The binder covers the exposed edge of a β-sheet, the greasy helix faces beside it and several nearby loops on its target, a peptidase S9 prolyl oligopeptidase catalytic domain-containing protein from a Spirochaetota bacterium. Every structure and verdict here comes from computation, with no affinity ever measured.

Target: MPALGSLYLPIHTFLALQAVKCPVLALNGSLDVQVPADINLKAIEDALRLGGNERITIQRLPGLNHLFQHAESGLVEEYARIEETFAPEVMEIIVRLIKETTG

Starting 66-residue minibinder: LKYDKPSFVVTINLPDGEELFIIFTAADPKKPKQNEEFEAALRSTVRDLGFTDFTIERNDSDSALQ

Mutations are always in the binder. Each candidate is built from and compared with the reference, the best design so far.

What happens with D4->L and I22->Y? Loop residue D4 touches target T13, while I22, on the strand that pairs with the target's sheet, meets target L25 and I94.

Result: Predicted affinity is lower. L4 keeps T13, but Y22 trades I94 for I98 as the binder shifts. The ring may fit poorly between sheet and helix, though either mutation could be responsible.

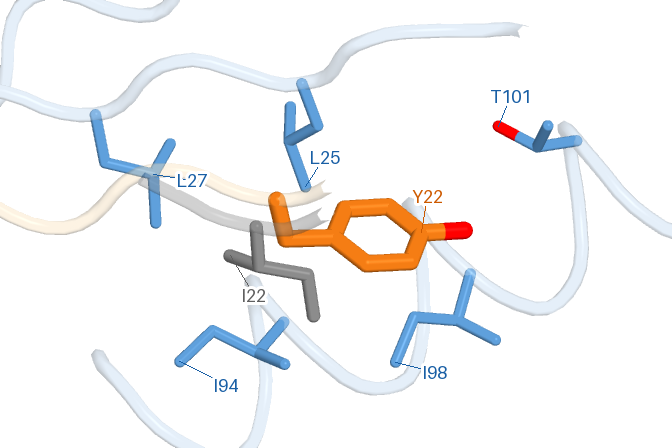
I22->Y near target L25, I94 and I98, with the old side chain gray, the new one orange and target residues blue. Throughout, dashed lines are the polar contacts of just the one model drawn; the text goes by what most predictions agree on, which may be fewer bonds.

How do E19->D, L20->P and D28->S fare? On the pairing strand, E19 touches target C22 and L20 touches target P23 and I98. Loop residue D28 hydrogen-bonds to target Q34.

Result: The trio is predicted to diminish binding. In a shifted pose, D19 forms a salt bridge with target R55, S28 bonds to H66, and P20 touches only C22. Proline, lacking a backbone NH, plausibly suits this strand badly.

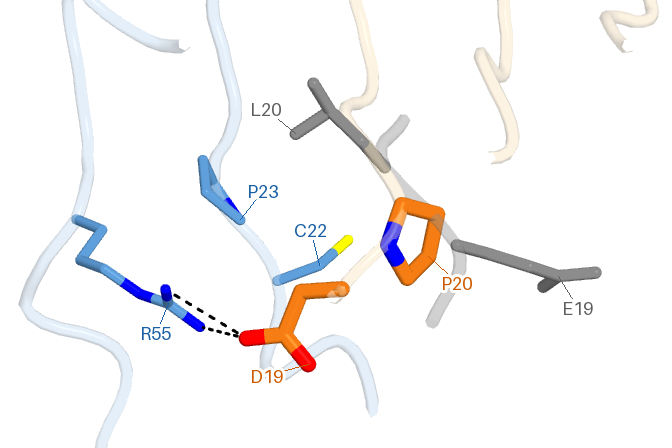
L20->P and E19->D near target C22, P23 and R55, with the old binder overlaid on the new pose.

Can the strand spare side chains, through F21->G and I22->A? F21 contacts target I11, V20, C22 and V24, and I22 contacts target L25 and I94.

Result: The pair is predicted to be harmless, though the pose moves. A22 retains L25, and G21 loses its packing but keeps backbone hydrogen bonds to target P23 and L25. Backbone pairing may matter more here than side-chain bulk.

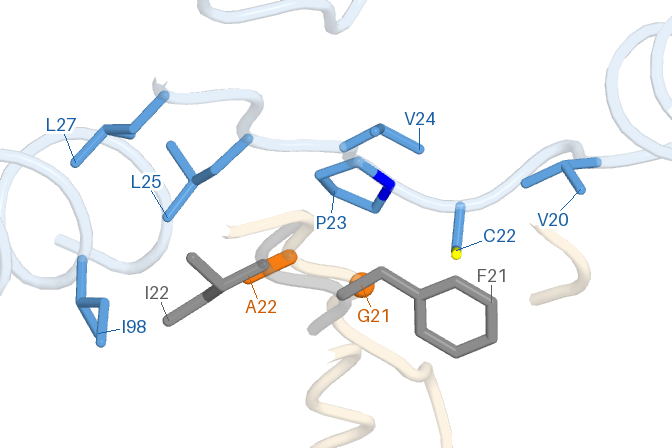
F21->G and I22->A beside target V20, C22, P23, V24 and L25.

What about L20->F and F21->Y? L20 rests on target P23 and I98, and F21 on target I11, V20, C22 and V24.

Result: Predicted affinity is about the same. F20 adds target L97, while Y21 gives up I11 but preserves the strand pairing. Both sites apparently have room for these rings.

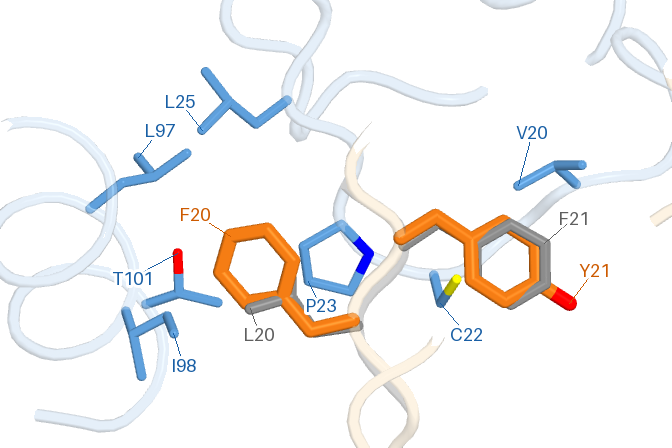
F21->Y and L20->F near target V20, C22, P23, L97 and I98.

How does the binder take I22->V with A41->P? I22 lies against target L25 and I94, and A41, in the binder's helix, against target F86.

Result: These mutations are predicted to be harmless. V22 keeps both partners, as suits a similar branched side chain. P41 touches target T85 and F86, with no evident cost despite proline's tendency to disturb helices.

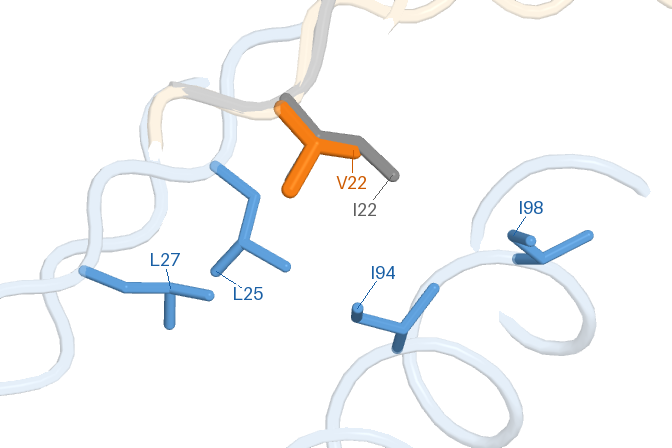
I22->V among target L25, L27, I94 and I98.

What follows from E19->W and I23->R? E19 touches target C22. I23 contacts target V24, A26 and I44, and pairs through its backbone with target L25 and L27.

Result: Predicted binding hardly changes. W19 still meets C22, and in a shifted pose R23 loses the hydrophobic contacts but keeps the backbone bonds. Again, the pairing seems to be what counts.

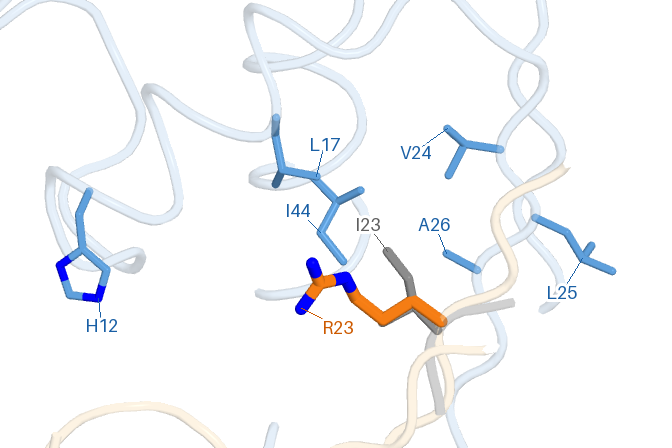
I23->R near target V24, L25, A26 and I44.

What do Y3->H and E37->K do? Y3, in the N-terminal loop, leans on target F14 and A43. Helix residue E37 has no lasting partner on the target.

Result: The pair is predicted to be harmless. H3 hydrogen-bonds to target N40 and touches A43 and I44, perhaps offsetting the loss of F14. K37 also finds no steady partner.

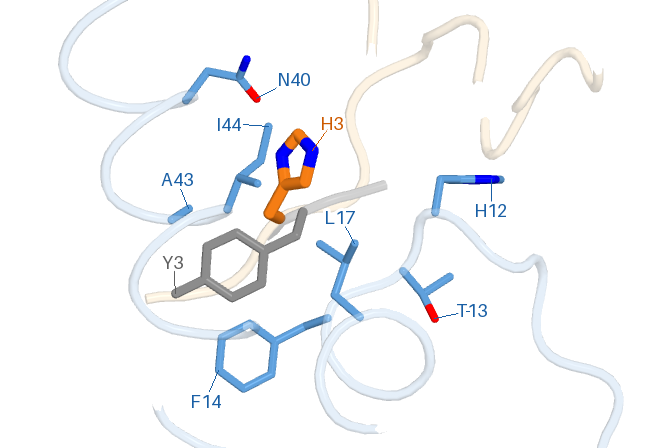
Y3->H near target F14, N40, A43 and I44.

Does shortening two acidic residues, D4->S and E19->D, matter? D4 contacts target T13, and E19 target C22.

Result: Predicted affinity holds steady. S4 only grazes target H12 and T13, and D19 keeps C22. This suggests that the earlier setback involving E19->D came from L20->P or D28->S.

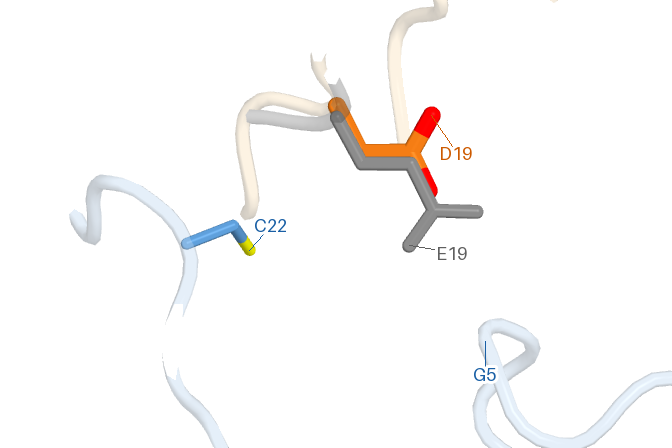
E19->D beside target G5 and C22.

What comes of I23->T with A26->L? I23 touches target V24, A26 and I44. Binder A26, just past the strand, sits on target F68 and bonds through its backbone to target H66.

Result: The combination is predicted to be harmful. The binder shifts, T23 keeps the pairing, and L26 touches target L67 and F68 but loses the H66 bond. Since position 23 tolerates even arginine, crowding by leucine is the likelier cause.

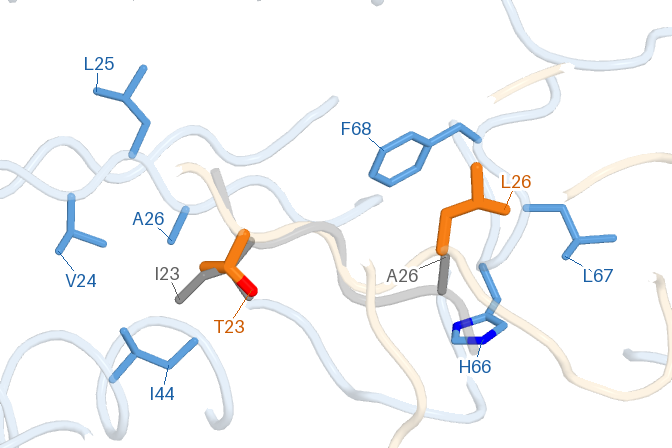
I23->T and A26->L near target V24, A26, H66, L67 and F68.

How about Y3->M and T45->W? Y3 touches target F14 and A43, and helix residue T45 touches target F86 and M91.

Result: There is no clear change in predicted affinity. M3 moves to target T13, L17 and I44, while W45 covers M91 and I94. One set of largely hydrophobic contacts seems to replace another.

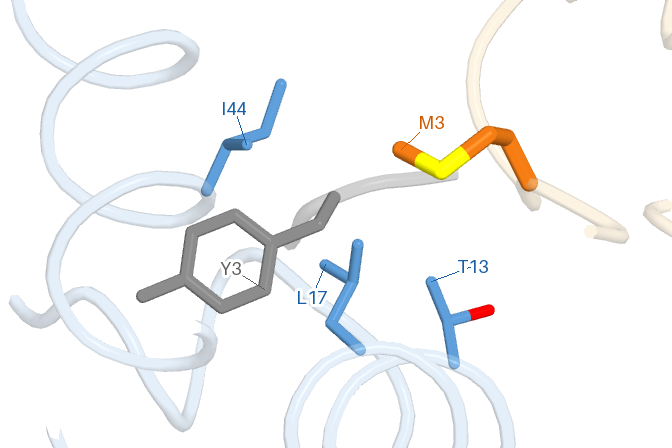
Y3->M near target T13, L17 and I44, with the old binder overlaid on the new pose.

What is the effect of Y3->Q and Q34->K? Y3 lies on target F14 and A43, and binder Q34, in the helix, on target L67.

Result: The pair is predicted to boost binding and is carried forward as the reference. Q3 only brushes the target, K34 meets target T85, and the pose shifts, bringing binder L1 onto target A16 and L17. Lysine may suit the acidic loop holding target E83 and E84, but neither mutation is tested alone.

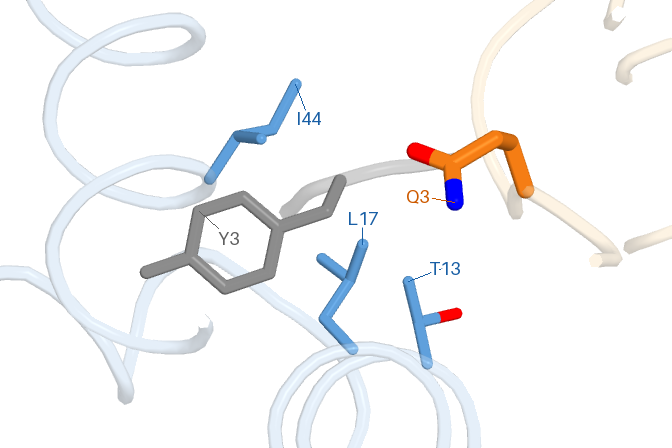
Y3->Q near target T13, L17 and I44, with the old binder overlaid on the new pose.

How does this reference respond to I23->Y, A41->E and L42->R? I23 pairs with the sheet and touches target A26. On the helix, A41 contacts target F86 and M91, and L42 target M91.

Result: Predicted affinity is far lower, and no reliable pose emerges, so new contacts cannot be read. Two charges facing a greasy patch are a plausible cause, though the tyrosine may contribute.

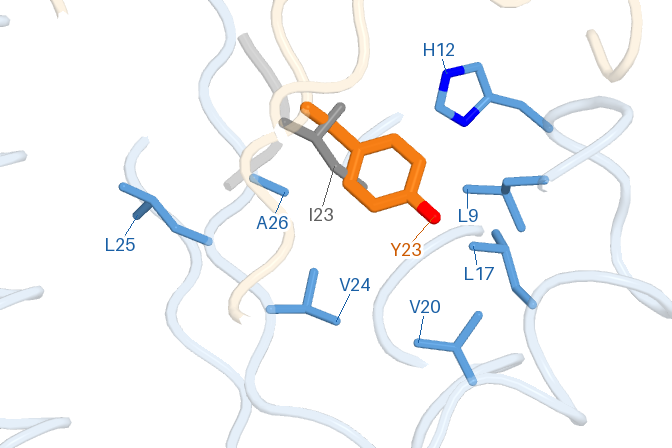
I23->Y with target L17, V20, V24, L25 and A26.

What happens when A26->L joins A27->H? Binder A26 rests on target F68, and the backbone of A27 bonds to target H66.

Result: This candidate is predicted to diminish binding. L26 adds target L67 and H27 lies against H66, but binder L1 leaves target A16 and L17. Both candidates with L26 fall behind, hinting that this site prefers a small residue.

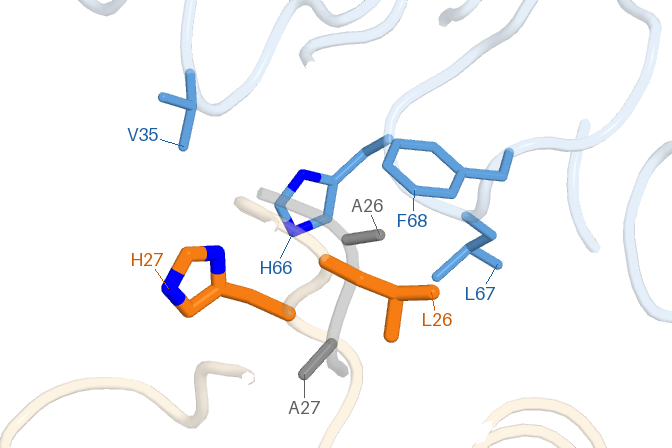
A26->L and A27->H near target V35, H66, L67 and F68.

And E19->Y with A41->P? E19 skims target C22 and P23, while A41 contacts target F86 and M91.

Result: The pair is predicted to be very harmful. Y19 touches C22 and P41 keeps both partners, although some N-terminal contacts disappear. The contacts do not explain so large a drop, and P41 is tolerated in the starting design, so any penalty from it likely depends on context.

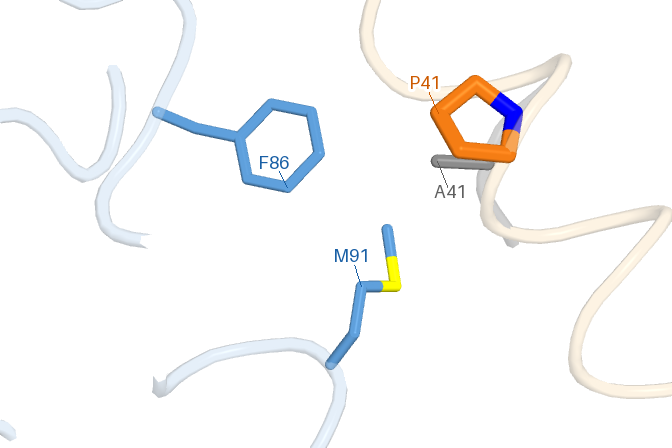
A41->P beside target F86 and M91.

Where do F21->H, I22->L and F38->M lead? F21 touches target V20, C22 and V24, and I22 target L25 and I98. Helix residue F38 nestles among target F68, F86, V90 and M91.

Result: Predicted affinity is lower. H21 loses V20, L22 swaps I98 for I94, and M38 loses V90 and M91. Binder T25 also drops its bonds to target L27 and N40. As positions 21 and 22 accept other residues, the lost ring at 38 is a reasonable suspect.

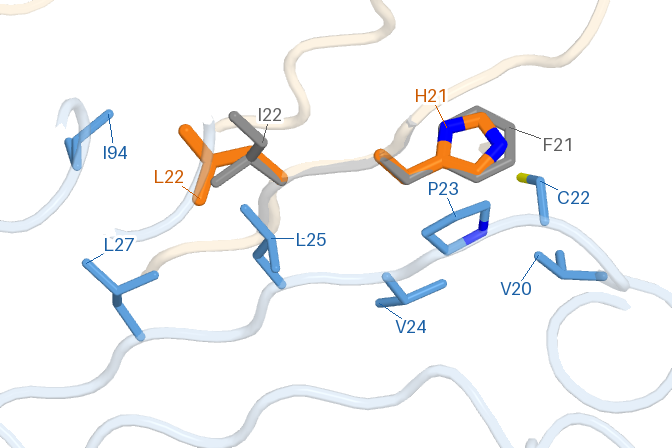
F21->H and I22->L near target V20, C22, V24, L25 and I94.

What do Q3->F, D4->P and T25->M bring? Q3 grazes target T13, L17 and I44, and D4 touches target P10 and bonds to T13. T25, at the strand's end, pairs with target L27, touches N28 and V35, and bonds to N40.

Result: The trio is predicted to be helpful and becomes the reference. F3 makes little contact, but P4 settles against target L9, T13, L17 and I44. M25 keeps the pairing, lies along N28, V35 and N40, and adds a backbone bond to H66. A stiffer loop and better nonpolar packing may share the credit.

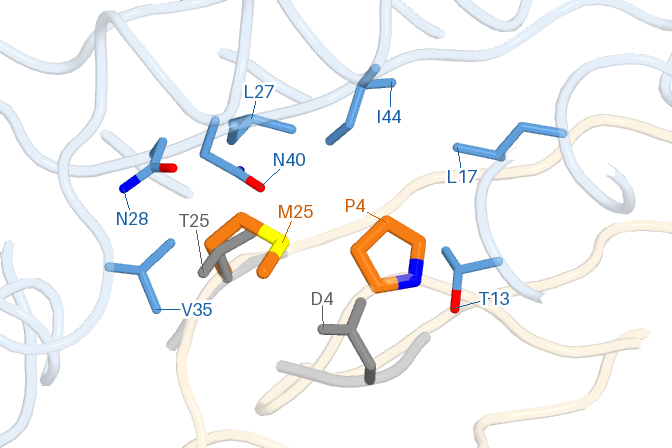
T25->M and D4->P near target T13, L17, L27, N28, V35, N40 and I44.

This design is the overall best, with far higher predicted affinity than the start and a confidently modelled interface. It carries Y3->F, D4->P, T25->M and Q34->K.

Final sequence: LKFPKPSFVVTINLPDGEELFIIFMAADPKKPKKNEEFEAALRSTVRDLGFTDFTIERNDSDSALQ

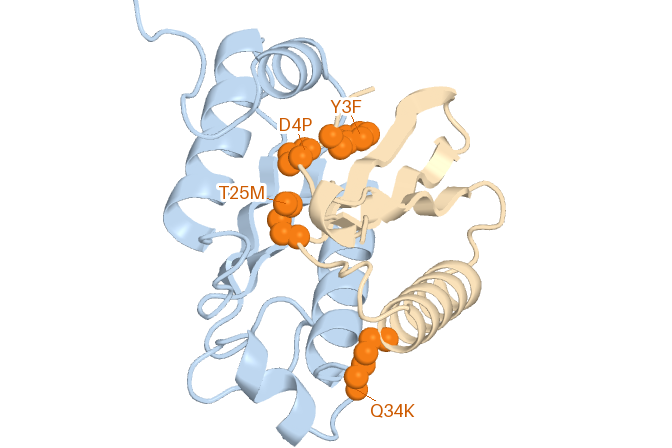
The final complex, with the target pale blue, the binder pale orange and side chains that differ from the start as orange spheres.

The predictions favor a binder whose positions 21, 23 and 25 pair through the backbone with target P23, L25 and L27. Side chains at 21 to 23 have considerable latitude, while leucine or phenylalanine at 20 covers target P23 and I98. Beyond the strand, the favored design keeps small alanines at 26 and 27, beside target F68 and H66.

On the helix, the predictions favor F38 and nonpolar residues at 41 and 42 against the target's F68, F86 and M91 patch, with L49 and nearby F51 reaching target I98. Lysine at 34 by target E84, proline at 4 by target L17 and I44, and methionine at 25 each arrive in a favorable combination. The changes to avoid, also judged only in combination, are proline at 20, tyrosine at 22, leucine at 26, loss of the ring at 38, charges at 41 and 42, and tyrosine at 19 together with proline at 41.